Scientist: The surface our binder covers combines beta strands with a neighbouring loop near the C-terminus, offering aromatic and aliphatic side chains with charges around them. It belongs to a Pseudomonas cupin 2 conserved barrel domain-containing protein.

The target sequence is: MKAIPIQAVLDGIPKPHPFAPACAELQPVAPFQPGPATVQLGHLDGEGPWQRHPEGDALLQVLEGEMEISLLAVIGLVREPLPAGSLYVVPRGLWYRLEAKAASILAVLPEKGESERSAYPLRVERSA

The starting design, a 90-residue minibinder, is: NSEEELEIMINIKNVNILKMERLKDFKSKVKSGEFSEEDKKEYRKFVKKDRKEYKEAKKEIKKRGLKKALKLLKKEKKERDKLIKEIESQ

How do they meet?

Colleague: Binder helix 1 lies across target W50, L72 and L77 on the strands and target Y120, P121, L122 and V124 in the loop. Helices 2 and 3 also reach that loop. Every structure and binding outcome here is computed, and none is measured.

Scientist: Call the best design so far the reference. What happens when the starting binder takes V15L, K19R, K52A and E53R?

Colleague: Predicted affinity decreases. In the reference, V15 nestles against target W50, Y120 and P121, K19 touches target Y120, and E53 forms a salt bridge with target R97. Reversing that charge could cause repulsion, but the mutant has no reliable placement, so its new contacts are unknown.

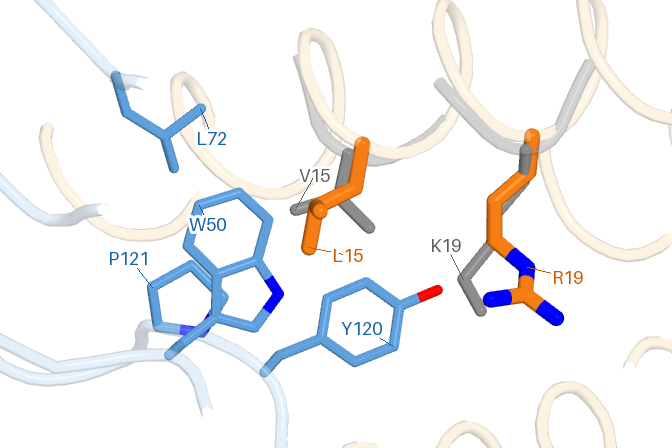
V15L and K19R are overlaid on the reference pose near target W50, Y120 and P121, with old side chains gray, new ones orange and target residues blue. The close-ups each come from a single predicted structure, whose polar contacts are dashed; a bond that most other predictions lack is treated as absent in the text.

Scientist: What about I12Y, N14H, E56N and E60D?

Colleague: They are predicted to impair binding. N14 normally rests against target L72 and L77, and E60 against target L122, while I12 and E56 only graze the loop. The larger rings may crowd helix 1, though the mutant's position is too uncertain to tell.

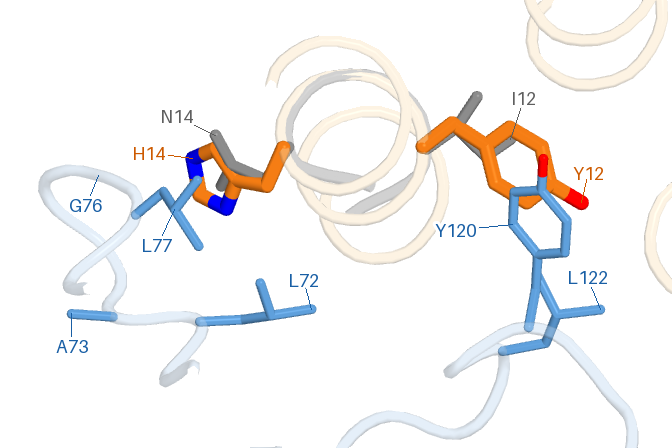
N14H and I12Y are overlaid on the reference pose near target L72, L77 and Y120.

Scientist: And I8W with L73G?

Colleague: Predicted affinity drops sharply, and no clear pose emerges. Tryptophan may be too bulky where I8 meets target L122. Glycine removes the side chain with which L73 touches target Y120, and could also loosen helix 3.

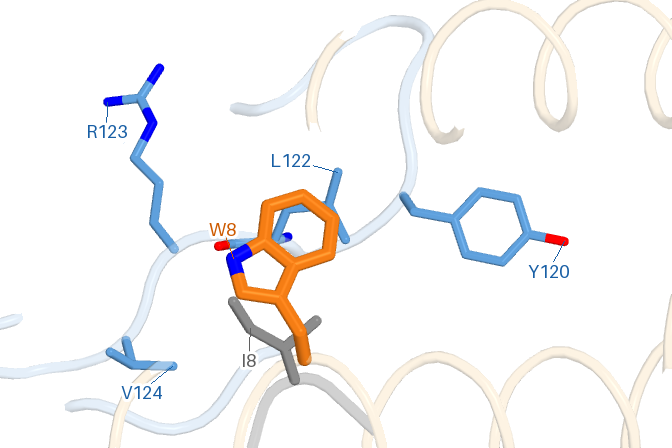
I8W is overlaid on the reference pose near target L122 and V124.

Scientist: How does the mutant with E4L, E21Q and E56Q fare?

Colleague: It is predicted to impair binding severely. In the reference, E4 lies against target V124 and E21 pairs with target R79. Neutral glutamine cannot keep that salt bridge, a plausible cost, although there is no dependable pose to confirm it.

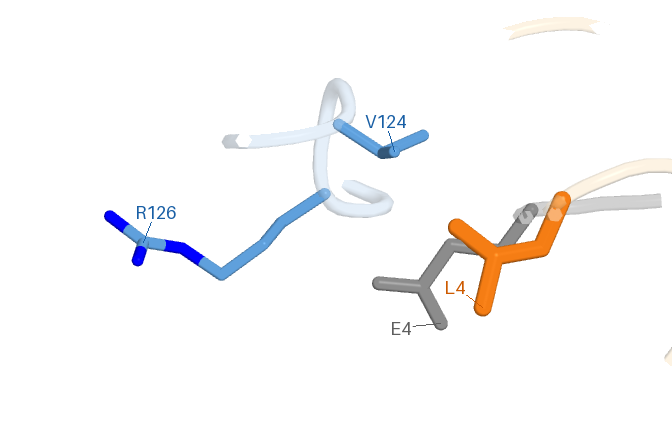
E4L is shown with target V124 and R126.

Scientist: What do I8V, L18N and K19Y do?

Colleague: They decrease predicted affinity and leave the placement unresolved. L18 spans target W50, S70, L77 and R79, and polar asparagine probably covers that largely greasy patch poorly. The other mutations alter side chains touching target L122 and Y120, so the blame may be shared.

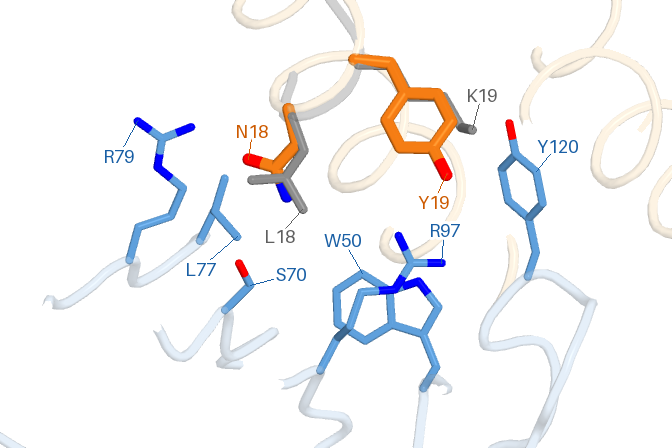
L18N and K19Y are overlaid on the reference pose near target W50, L77, R79 and Y120.

Scientist: Suppose the mutations are I12L, E60K and L73R.

Colleague: Binding is predicted to suffer. I12 skims target Y120, L73 leans on that same ring, and E60 touches target L122. Arginine puts a charge in a hydrophobic position, which might be costly, but without a credible pose the contacts cannot settle it.

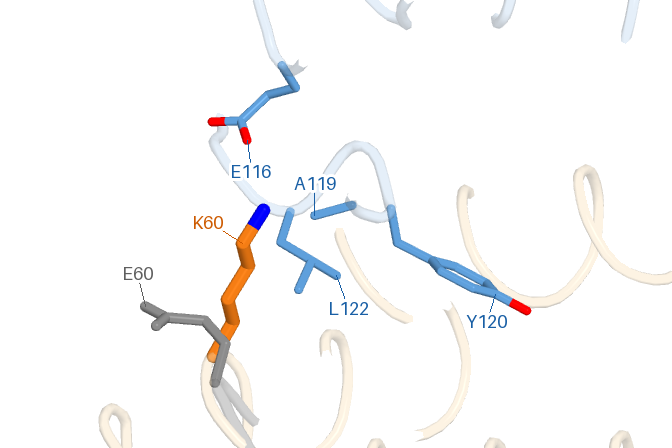
E60K is overlaid on the reference pose near target E116 and L122.

Scientist: What about N1S, E7Q, N14S and V15L?

Colleague: Predicted affinity increases, and this mutant becomes the reference. Q7 keeps the contact with target V124 and adds a hydrogen bond to the backbone of target V74. S14 gives up target L72 but hydrogen bonds to the backbone of target L77. L15 brings a larger hydrophobic side chain to target W50, Y120 and P121, while S1 has no steady partner. Together these changes seem to outweigh the contacts that K19, E53 and R80 lose with target Y120.

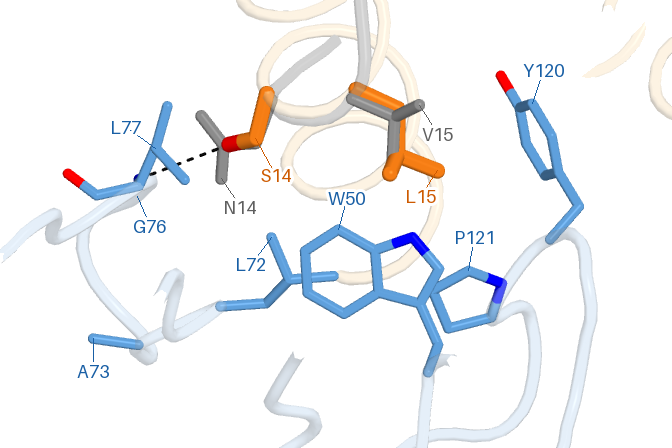
V15L and N14S are shown with target W50, L72, L77, Y120 and P121.

Scientist: From there, what follows from E4W, I8T, I10S and E60N?

Colleague: A large decrease in predicted affinity, with no settled pose. I8 touches target L122 and V124, and I10 brushes target V74, I75 and G76. Small polar replacements may strip away hydrophobic cover, while tryptophan at position 4 may crowd target V124.

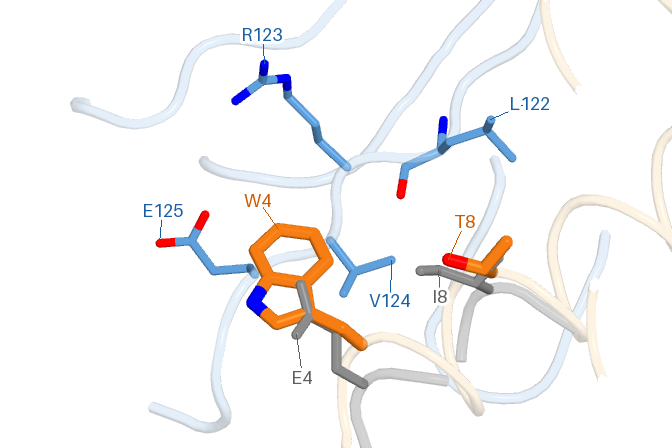
E4W and I8T are overlaid on the reference pose near target L122 and V124.

Scientist: And L18F, E60Q and L73A?

Colleague: These are predicted to impair binding greatly. L18 fits against target W50, L77 and R79, where a rigid ring may not, and alanine shortens the reach of position 73 toward target Y120. Both explanations are tentative, since the mutant cannot be placed reliably.

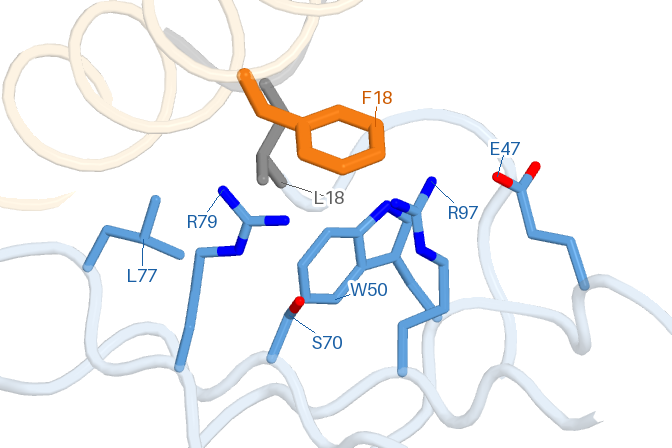
L18F is overlaid on the reference pose near target W50, L77 and R79.

Scientist: How do E4D, I12L and E53D fare?

Colleague: They are predicted to improve binding, and all carry forward. D4 stays against target V124, position 12 shifts from target Y120 to L122, and position 53 from target A119 to Y120. Elsewhere, L15 gains target L72 and K49 switches its salt bridge from target E47 to E116, while R64 loses a hydrogen bond to the target backbone and L73 leaves target Y120. The shorter acids may let the loop settle differently, but no mutation is isolated.

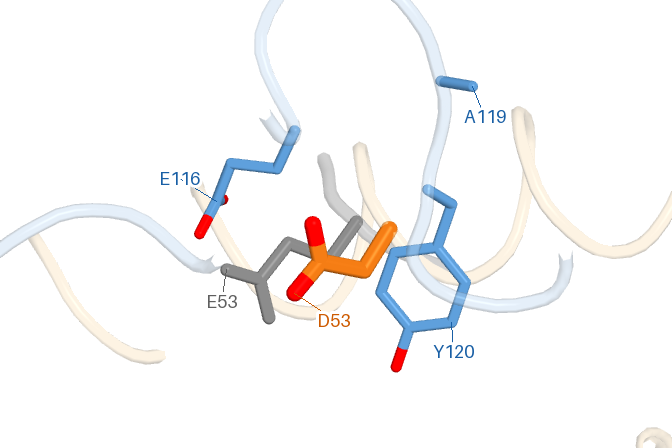
E53D is shown with target E116, A119 and Y120.

Scientist: What happens with D4F, Q7W, L12P and A57S?

Colleague: Predicted affinity falls steeply, and the pose becomes uncertain. Proline probably disrupts helix 1 where L12 meets target L122. Large aromatics also replace side chains beside target V74 and V124, and serine adds polarity where A57 touches target Y120.

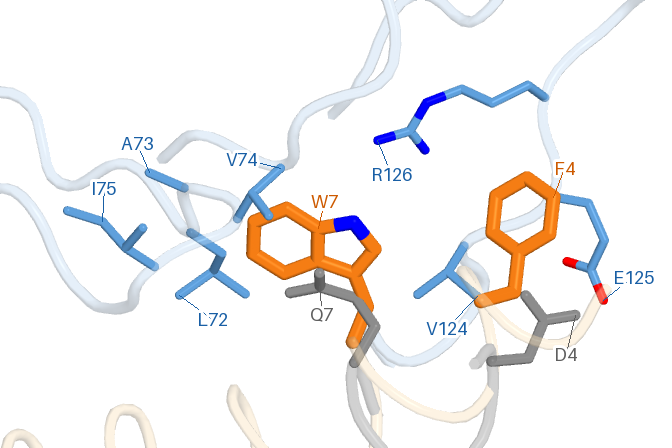
Q7W and D4F are overlaid on the reference pose near target V74 and V124.

Scientist: And S28A with E60K?

Colleague: Predicted affinity increases greatly, giving a new reference. Position 28 has no steady target contact before or after. E60 has none by this stage either, whereas K60 lies against target L122, plausibly using its long hydrocarbon stem. I8 and L12 leave target L122, L12 and K19 gain target Y120, and K49 trades its salt bridge for a hydrogen bond to the backbone of target R117. E60K looks the likelier contributor, though alanine may stabilize helix 1. With I12L and E60K both accepted, L73R becomes the suspect in their earlier mutant, although the background differs.

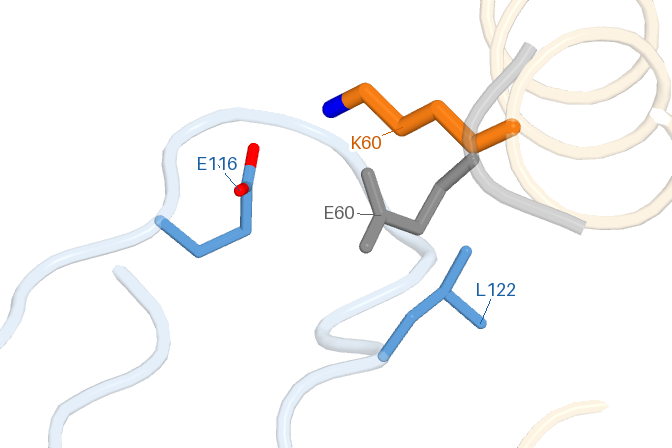
E60K is shown with target E116 and L122.

Scientist: What do Q7E, L15I and R22K do?

Colleague: They are predicted to impair binding severely, with no trustworthy pose. Q7 hydrogen bonds to the backbone of target V74, and glutamate lacks its amide donor. L15 sits among target W50, L72, Y120 and P121, where isoleucine's earlier branch may fit badly. R22 has no steady contact to lose.

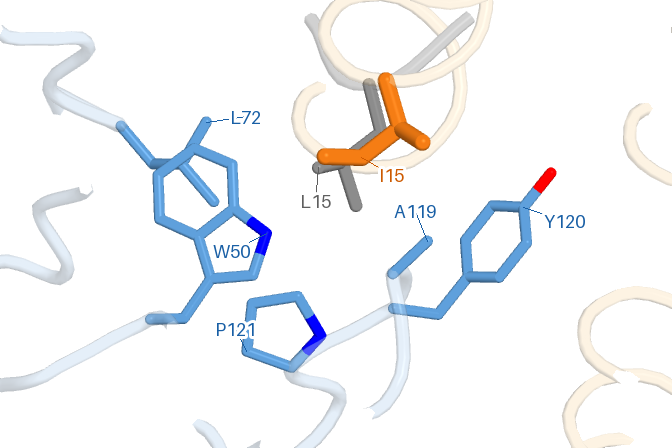
L15I is shown with target W50, L72, Y120 and P121.

Scientist: Consider K19T, Y54L, I61K and R64H.

Colleague: Predicted affinity decreases greatly. K19 contacts target Y120 and I61 contacts target L122, with Y54 and R64 at the fringes of those same residues. Charging position 61 may spoil a hydrophobic contact, though the new arrangement is unresolved.

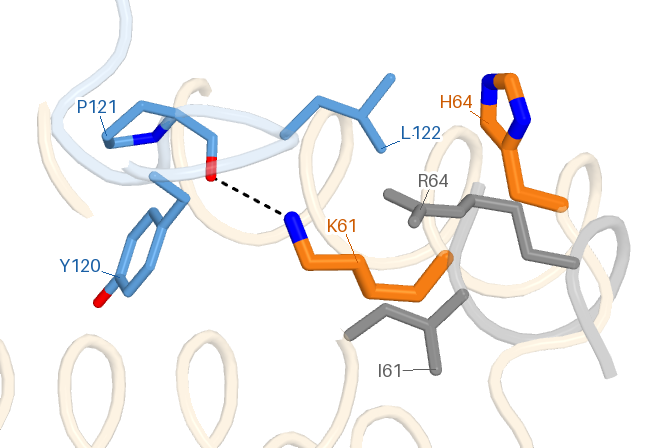
I61K and R64H are shown with target Y120, P121 and L122.

Scientist: What about E3Q, L15F, D53N and I61G?

Colleague: A large loss of affinity is predicted, again without a firm placement. Phenylalanine may overfill the site of L15, and glycine removes the side chain that meets target L122. D53 lies along target S118, A119 and Y120, hydrogen bonding to the backbone of target A119, and neutralizing it might weaken that hold.

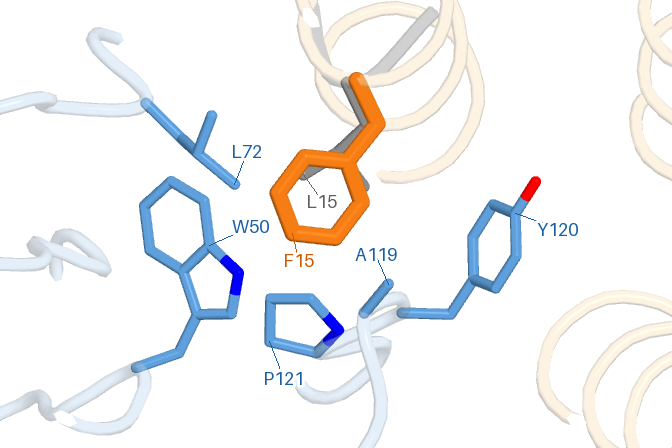
L15F is overlaid on the reference pose near target W50, L72, Y120 and P121.

Scientist: And I8L, K19Q, E21D and I61V?

Colleague: This mutant is predicted to improve binding and becomes the reference. Position 8 moves from target V124 to L122. Q19 retains target Y120, D21 the salt bridge with target R79, and V61 the contact with target L122. D50 gains a hydrogen bond to target Y120 and A57 reaches target L122, while L12 and L73 leave target Y120. Keeping the acid and the hydrophobic groups while adjusting their shapes may refine the fit, but the credit is collective.

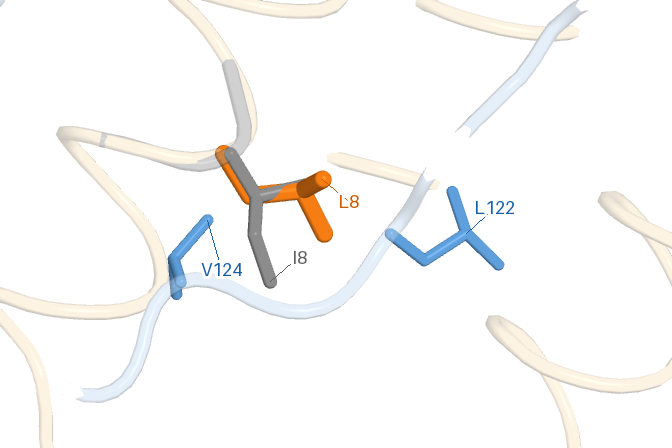
I8L is shown with target L122 and V124.

Scientist: Which design is best overall?

Colleague: That last mutant, with a confidently modelled interface and a large increase in predicted affinity over the start.

Its sequence is: SSEDELQLMINLKSLNILQMDRLKDFKAKVKSGEFSEEDKKEYRKFVKKDRKDYKEAKKKVKKRGLKKALKLLKKEKKERDKLIKEIESQ

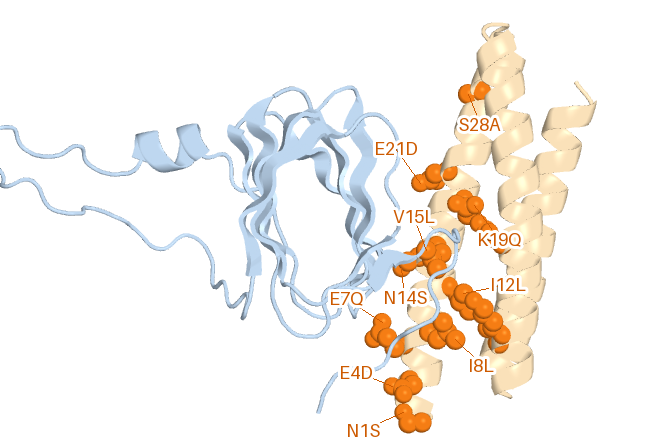
The final complex shows the target in pale blue and the binder in pale orange, with side chains that differ from the start as orange spheres.

Scientist: So what does this target want from a binder?

Colleague: The predictions favor an aliphatic centre of moderate size. Binder L15 and L18 cover the patch around target W50, with I17 beside target L77 and N11 beside target L72. Binder L8, A57, V61 and K60 gather around target L122.

Around that centre, they favor polar groups that can hydrogen bond to the target backbone: binder Q7 to target V74, S14 to target L77, K49 to target R117 and D53 to target A119. An acid at binder position 21 pairs with target R79, while binder D50 and R80 hydrogen bond to target Y120.

They disfavor mutants carrying aromatics at binder positions 4, 7, 8, 15 or 18, isoleucine at 15, proline within helix 1, loss of the acid at 21 or 53, or glycine or a positive charge at 61 or 73. Because the mutations come in groups, each of those cautions remains an inference.